# Designing a nanobody against an Acinetobacter NTF2 family protein

The target is a nuclear transport factor 2 (NTF2) family protein from Acinetobacter, possibly a single domain of it.

Target sequence: MLFKIKQWDRAIESLDLQAITDMCSDHFKVFDVSSQQNNVSEFKQLWEKYSGDFVDDVRVYRRKVEIHAKSDLAFMHCYSKIDYADTTRALNLPWCRTTFCFEKIQGKWKVAHQHISIPNSLH

Starting nanobody: DVQLQASGGGSVQAGGSLRLSCVASQNLSSNASVGWYRQVPGSQRERVALIIFGLTSYAGSVEGRFTISRDNAKNSIYLQMNNLKPEDSAVYYCRASDGKDYWGQGTQVTVSS

Computed backbone of the complex, before any changes:
């Protein structure tokens, strides 16, 4: 499972939207900090908006990763953030609470859901 | 094609405040990346403030003094600048990324000691 999370992060970091599509199940949906993507097409459209900001210089950071898996369902939760690899350009975005849900389809783990929120962002 | 019109610059004494505005000629997506950048002659344009993923980012030199905001109903992006310092003097440019990069024409901010 950790390998699948690393594959996802690598695909985000390179904006490899085809790889992202291949890793998603038909149930893919994201509840994001300020928006919702109801399928992988909407997710790709969001990331295409940011393509000029993140070409070849984005990194996904995760801490306190916990993975819970059964035979055909799994979930992971962590804190995550996105920033530039070049620290002189740091965005210093807040750490978000992040949950990934996975399902096994035809012997392969697929991402079915993500939930991202900011700690202490009530109001 | 989207055009961004920046305004609100001017001259102020150190410790003063200014509010910059940037109006888009057409609707931007509500989740477009929007920001403010500044440039001093002879230097590269630097990021001052950014809204991306619904989160805000500030350059360390302005954190706690500047606040970026947006009003999607008015197609507007704002920068509230408080406790201005002479080092904040620059041309300020708004930017929006919504599949393409759009830049405002710039507005001059001059802070005298």
């Amino acid at each position: 499972m950790l390998f699948k999370i690393k594959q996802w992060d690598r695909a985000i970091e390179s904006l490899d939207l085809q790889a992202i599509t291949d890793m998603c199940s038909d149930h893919f949906k994201v509840f994001d900090v300020s928006s919702q993507q109801n399928n992988v097409s909407e997710f790709k459209q969001l990331w295409e908006k940011y393509s000029g900001d993140f070409v070849d210089d984005v990194r996904v950071y995760r801490r306190k990763v916990e993975i819970h898996a059964k035979s055909d369902l799994a979930f992971m939760h962590c804190y995550s953030k996105i920033d530039y690899a070049d620290t002189t350009r740091a965005l210093n975005l807040p750490w978000c609470r992040t949950t990934f849900c996975f399902e096994k389809i035809q012997g392969k783990w697929k991402v079915a859901h993500q939930h991202i929120s900011i700690p202490n962002s009530l109001h | 094609d989207v055009q961004l019109q920046a305004s609100g610059g001017g001259s102020v004494q150190a410790g003063g405040s200014l509010r910059l505005s940037c109006v888009a000629s057409q609707n931007l997506s509500s989740n477009a990346s929007v920001g403010w950048y500044r440039q001093v002659p002879g230097s590269q344009r630097e990021r001052v403030a950014l809204i991306i993923f619904g989160l805000t980012s500030y350059a360390g030199s302005v954190e706690g003094r500047f606040t970026i905001s947006r009003d999607n109903a008015k197609n507007s992006i704002y920068l509230q600048m408080n406790n201005l310092k002479p080092e904040d003097s620059a041309v300020y440019y708004c930017r929006a990324s919504d599949g393409k990069d759009y830049w405002g024409q710039g507005t001059q901010v001059t802070v005298s000691s």

All structures and outcomes here are computed, not measured. Numbering runs sequentially along each chain, without an antibody scheme.

The nanobody's CDR1 and CDR3 loops meet a helical stretch bearing target Lys49, Tyr50 and Asp53. CDR2 lies against the aromatic residues there and reaches the loop around target Leu91, as does framework Arg47. Each trial mutates the baseline, the best nanobody so far.

## Trial 1

Problem: What follows from mutating phenylalanine 53 to isoleucine and arginine 95 to histidine?

Solution: Predicted affinity falls sharply, and no reliable pose emerges. Phe53 rested against target Trp47, Tyr50, Phe54 and Ile82, while Arg95 formed a salt bridge with target Asp53. Losing either the ring or the charge could be responsible.

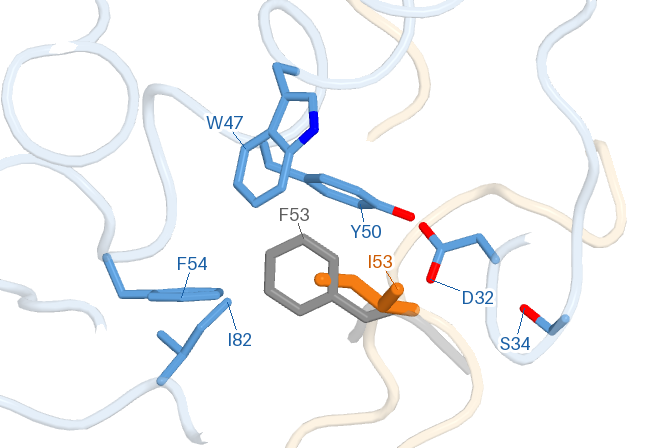
Phenylalanine 53 to isoleucine near target Trp47, Tyr50, Phe54 and Ile82, with the old side chain gray, the new orange and the target blue. Only one of the repeated predictions is pictured each time, with dashes for its possible hydrogen bonds; only those that persist from model to model count as bonds in the text.

## Trial 2

Problem: How do serine 29 to isoleucine and serine 33 to leucine fare?

Solution: Predicted affinity holds level. Hydrogen bonds to target Lys49 and Asp53 disappear, as does Asp98's salt bridge. Leu33 lies against target Tyr50 and Asp53, and Leu55 reaches target Cys96, perhaps compensating.

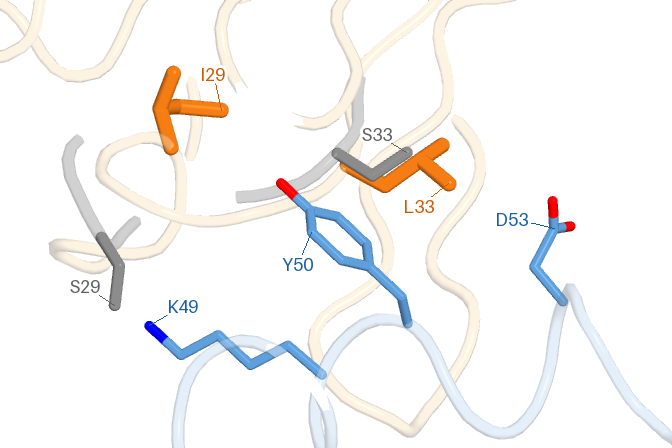
Serine 29 to isoleucine and serine 33 to leucine, with target Lys49, Tyr50 and Asp53.

## Trial 3

Problem: What about glycine 54 to proline with aspartate 98 to asparagine?

Solution: This is a far poorer predicted binder, with no dependable pose. Asparagine lacks the charge that paired with target Lys49, but that bridge vanished harmlessly in trial 2. Proline may instead distort CDR2, where Gly54 only grazed target Ser34.

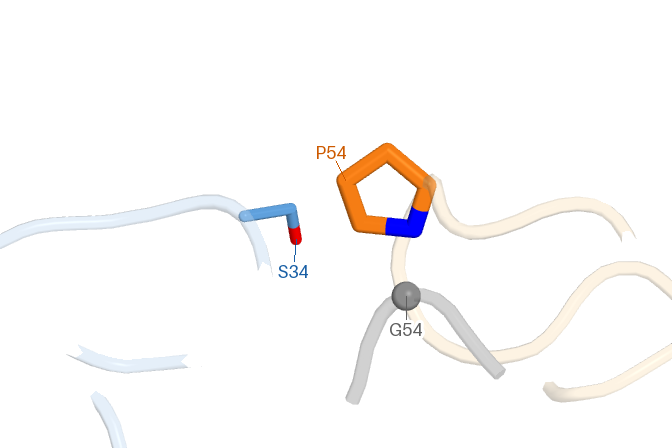
Glycine 54 to proline, with target Ser34.

## Trial 4

Problem: What do serine 29 to threonine and glycine 99 to histidine do?

Solution: Predicted affinity hardly moves. Threonine keeps a hydroxyl bonded to target Lys49. His99 adds contact with target Gln45 and Lys49, to no apparent benefit.

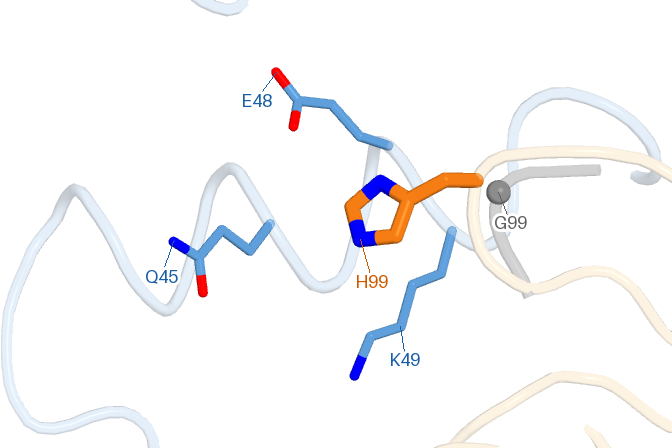
Glycine 99 to histidine, with target Gln45, Glu48 and Lys49.

## Trial 5

Problem: What happens with serine 29 to asparagine alone?

Solution: Predicted affinity is essentially unchanged. Asn29 touches target Lys49 without hydrogen bonding, while Gly99 gains a backbone bond to that lysine. Position 29 appears permissive.

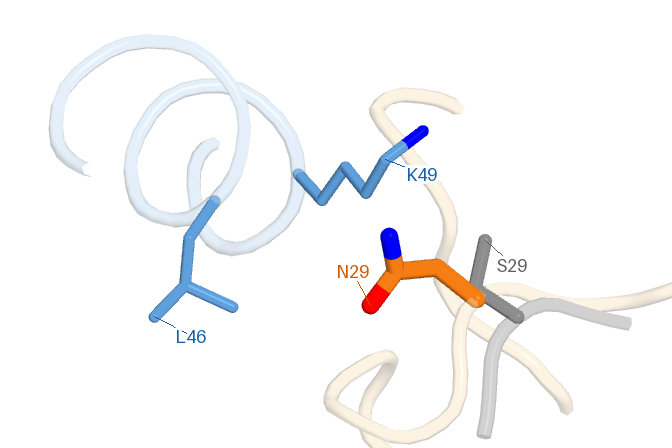
Serine 29 to asparagine, with target Leu46 and Lys49.

## Trial 6

Problem: How do leucine 50 to arginine and leucine 55 to histidine fare?

Solution: Predicted affinity falls steeply, leaving the pose uncertain. Leu55 sat against target Leu93, Pro94 and Ile118, and Leu50 brushed target Leu91. Either polar replacement may suit this greasy surface badly.

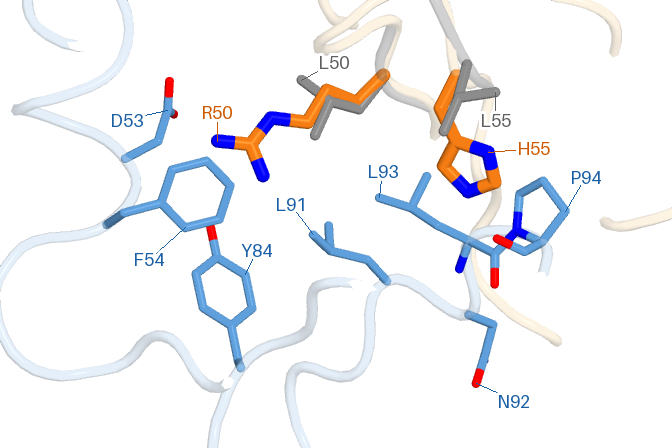
Leucine 50 to arginine and leucine 55 to histidine, laid onto the earlier design's pose, with target Leu91, Leu93 and Pro94.

## Trial 7

Problem: What comes of isoleucine 52 to tyrosine with glycine 99 to arginine?

Solution: The result is a much poorer predicted binder that lacks a trustworthy pose. Ile52 nestled among target Tyr50, Asp53, Phe54 and Leu93, where tyrosine may be too large. Arg99 could also repel target Lys49.

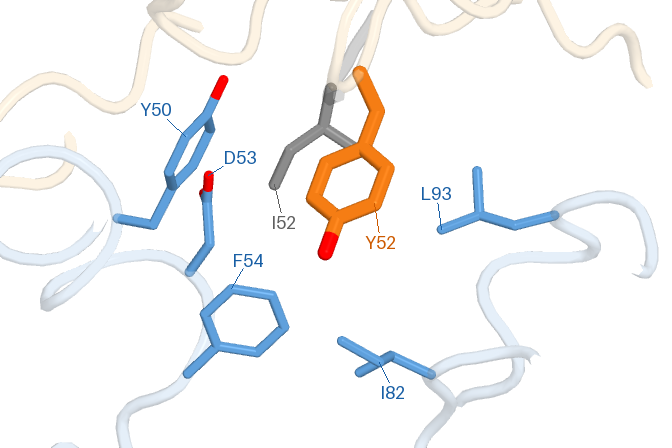
Isoleucine 52 to tyrosine, with target Tyr50, Asp53, Phe54 and Leu93.

## Trial 8

Problem: What do tyrosine 58 to arginine and serine 97 to asparagine do?

Solution: Predicted affinity rises, and this becomes the baseline. Asn97 keeps serine's hydrogen bond to the backbone of target Lys49, and its longer amide also reaches target Asp53. Position 58, previously just brushing target Leu91, bonds through its backbone to target Asn92. Either mutation could contribute.

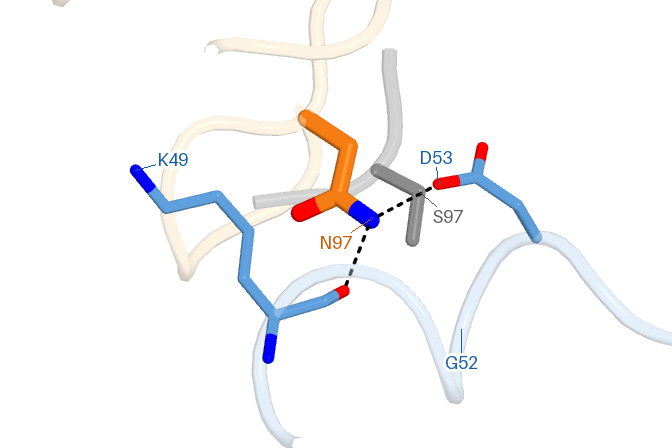
Serine 97 to asparagine, with target Lys49, Gly52 and Asp53.

## Trial 9

Problem: What is the effect of serine 57 to glycine?

Solution: This is a better predicted binder and is carried forward. Serine's hydrogen bond to the backbone of target Leu91 goes, but Leu50 now leans on that leucine and Arg47 engages target Tyr84. Removing the side chain may let the surfaces settle closer.

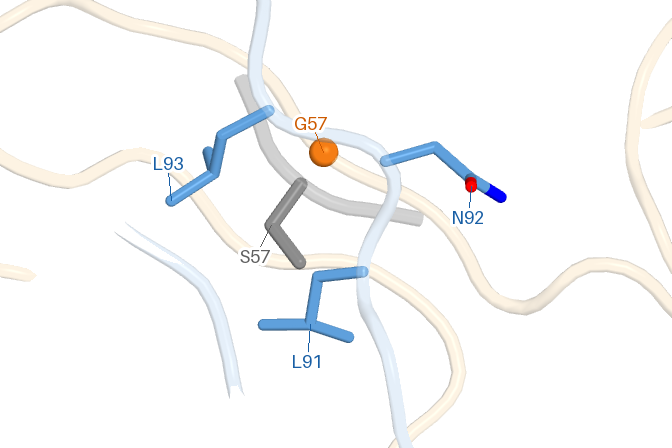
Serine 57 to glycine, with target Leu91, Asn92 and Leu93.

## Trial 10

Problem: What about asparagine 31 to glutamine with leucine 55 to valine?

Solution: Predicted affinity falls. Gln31 loses the hydrogen bond to target Lys49. Val55 retains target Val33, Pro94 and Ile118 but no longer reaches Cys96, suggesting that leucine's length is useful, though neither mutation is isolated.

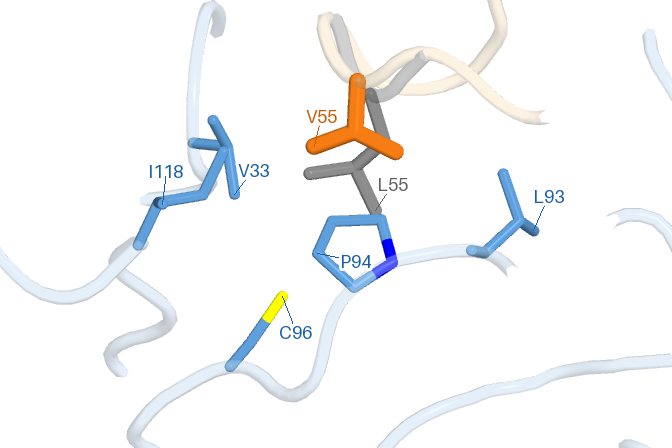
Leucine 55 to valine, with target Val33, Pro94, Cys96 and Ile118.

## Trial 11

Problem: How do leucine 50 to arginine and arginine 95 to alanine fare?

Solution: Predicted affinity falls heavily, and the complex cannot be placed reliably. Alanine cannot replace Arg95's bonds to target Asp53 and the Gly52 backbone, while Arg50 puts charge where leucine met target Leu91. Either could be costly.

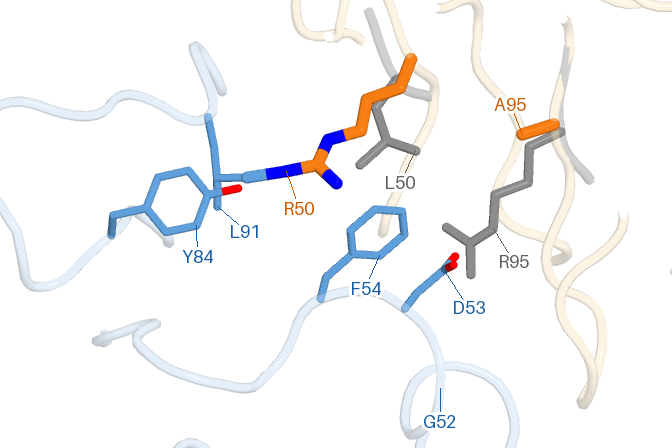
Leucine 50 to arginine and arginine 95 to alanine, with target Gly52, Asp53 and Leu91.

## Trial 12

Problem: What follows from serine 33 to tryptophan and isoleucine 52 to phenylalanine?

Solution: The variant is a far poorer predicted binder. Trp33 bonds to the backbone of target Tyr50 instead of to Asp53. Phe52 shifts toward target Trp47, leaving Tyr50, Asp53 and Leu93. Together, the rings probably crowd the site.

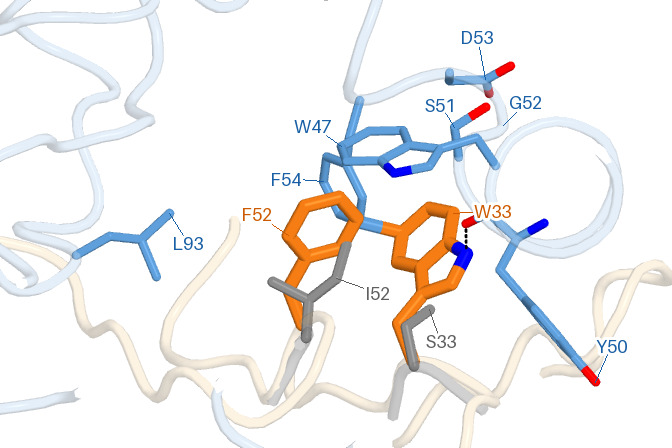
Serine 33 to tryptophan and isoleucine 52 to phenylalanine, with target Trp47, Tyr50, Asp53 and Phe54.

## Trial 13

Problem: What does threonine 56 to methionine do?

Solution: Predicted affinity stays about the same. Both side chains only skim target Asn92, Leu93 and Pro94, so the extra length seems to find nothing to grip.

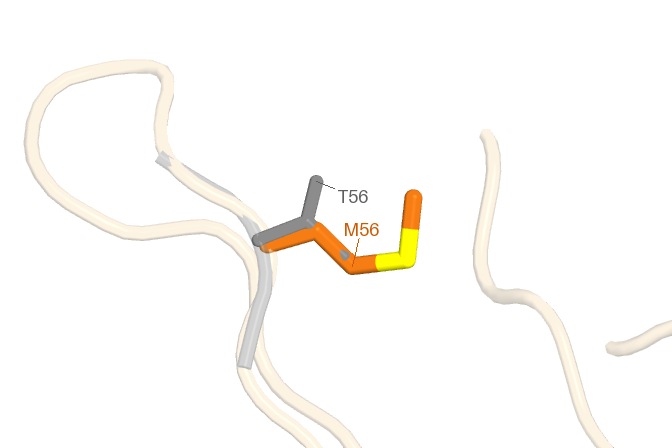
Threonine 56 to methionine, with no target residue near enough to draw.

## Trial 14

Problem: What comes of isoleucine 52 to threonine with aspartate 98 to tyrosine?

Solution: Predicted affinity falls a long way. Smaller, polar Thr52 gives up nearly all of isoleucine's packing, and Tyr98 touches target Lys49 without a salt bridge. Alongside trials 7 and 12, this suggests position 52 needs isoleucine's shape, although every test included another mutation.

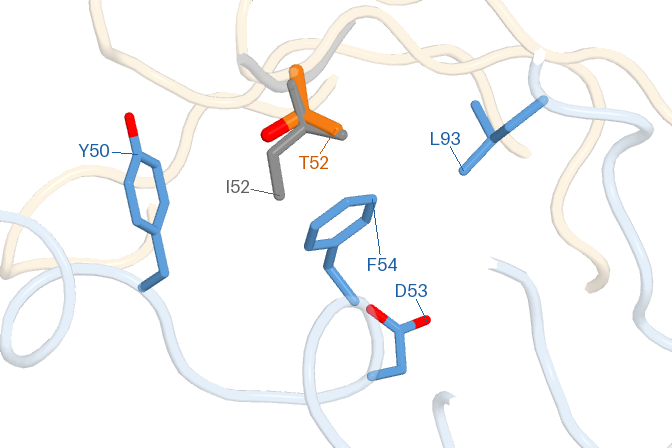
Isoleucine 52 to threonine, with target Tyr50, Asp53, Phe54 and Leu93.

## Trial 15

Problem: What happens with asparagine 97 to glutamate?

Solution: This is a poorer predicted binder. Glu97 bonds to the backbone of target Gly52, which Arg95 releases, but loses asparagine's bonds to target Lys49 and Asp53. Its negative charge sits near Asp53, so repulsion is a likely cause.

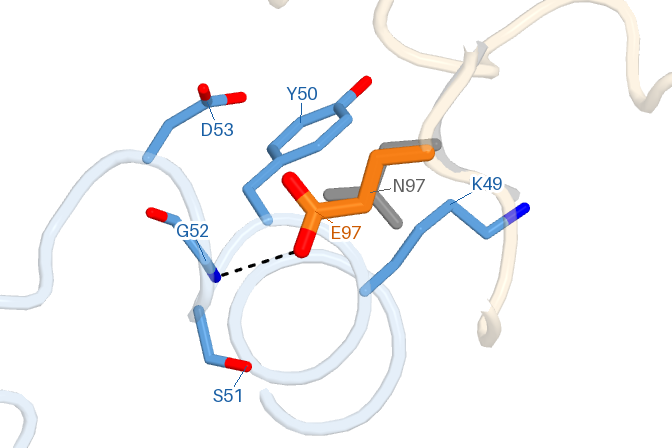
Asparagine 97 to glutamate, with target Lys49, Gly52 and Asp53.

## Trial 16

Problem: How do asparagine 31 to tryptophan and arginine 58 to tyrosine fare?

Solution: Predicted affinity rises, giving a new baseline. Trp31 makes no consistent target contact, while Tyr58 keeps the backbone bonds to target Leu91 and Asn92, which evidently do not require arginine. Ala32 now meets target Lys49 and Tyr50, and Arg47 forms a salt bridge with target Asp56. Any benefit may be indirect, as the mutated residues' own contacts do not explain it.

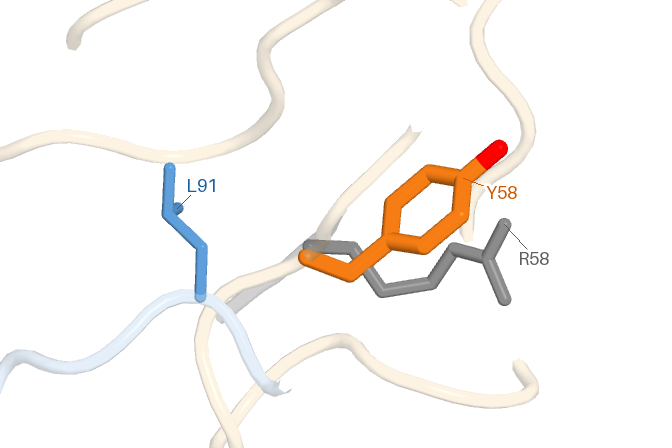
Arginine 58 to tyrosine, with target Leu91.

## Trial 17

Problem: What do leucine 50 to threonine and asparagine 97 to serine do?

Solution: Predicted affinity falls. Thr50 still touches target Leu91, but Ser97 loses the hydrogen bonds to target Lys49 and Asp53. This fits a useful role for Asn97, although threonine may share the blame.

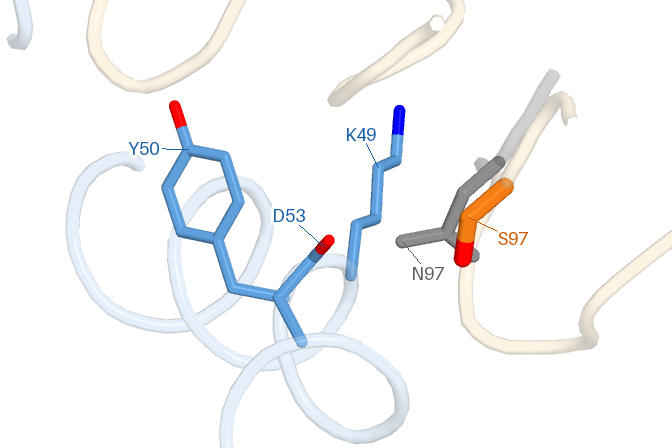
Asparagine 97 to serine, with target Lys49, Tyr50 and Asp53.

## What this target wants

The best design comes from trial 16 and is a far better predicted binder than the start, with a confidently modelled interface. It carries asparagine 31 to tryptophan, serine 57 to glycine and serine 97 to asparagine.

Final nanobody: DVQLQASGGGSVQAGGSLRLSCVASQNLSSWASVGWYRQVPGSQRERVALIIFGLTGYAGSVEGRFTISRDNAKNSIYLQMNNLKPEDSAVYYCRANDGKDYWGQGTQVTVSS

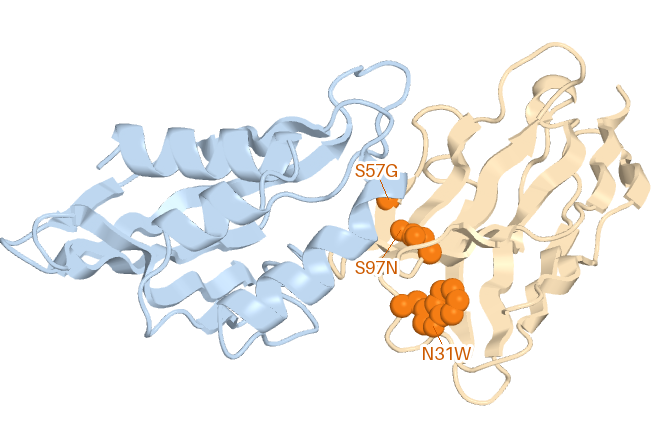
The final complex, with the target pale blue, the binder pale orange and side chains differing from the start as orange spheres.

The predictions favor a closely fitted hydrophobic CDR2: aromatic Phe53 against target Trp47, Tyr50, Phe54 and Ile82, branched Ile52 beside it, Leu55 reaching target Pro94, Cys96 and Ile118, and Leu50 on target Leu91. Beside that target loop, they favor glycine at binder position 57 and backbone bonding from 58.

Around target Asp53, they favor positive Arg95 and neutral hydrogen-bond donors, Asn97 and Ser33, although leucine at 33 is tolerated. Binder Arg47 and Asp98 pair with target Asp56 and Lys49, while positions 29 and 56 appear forgiving.

The clearest thing to avoid is negative charge at binder position 97. On evidence from paired mutations, the predictions also discourage resizing Ile52, replacing Phe53 or Arg95, shortening Leu55, and introducing proline at 54 or polar side chains at 50 and 55.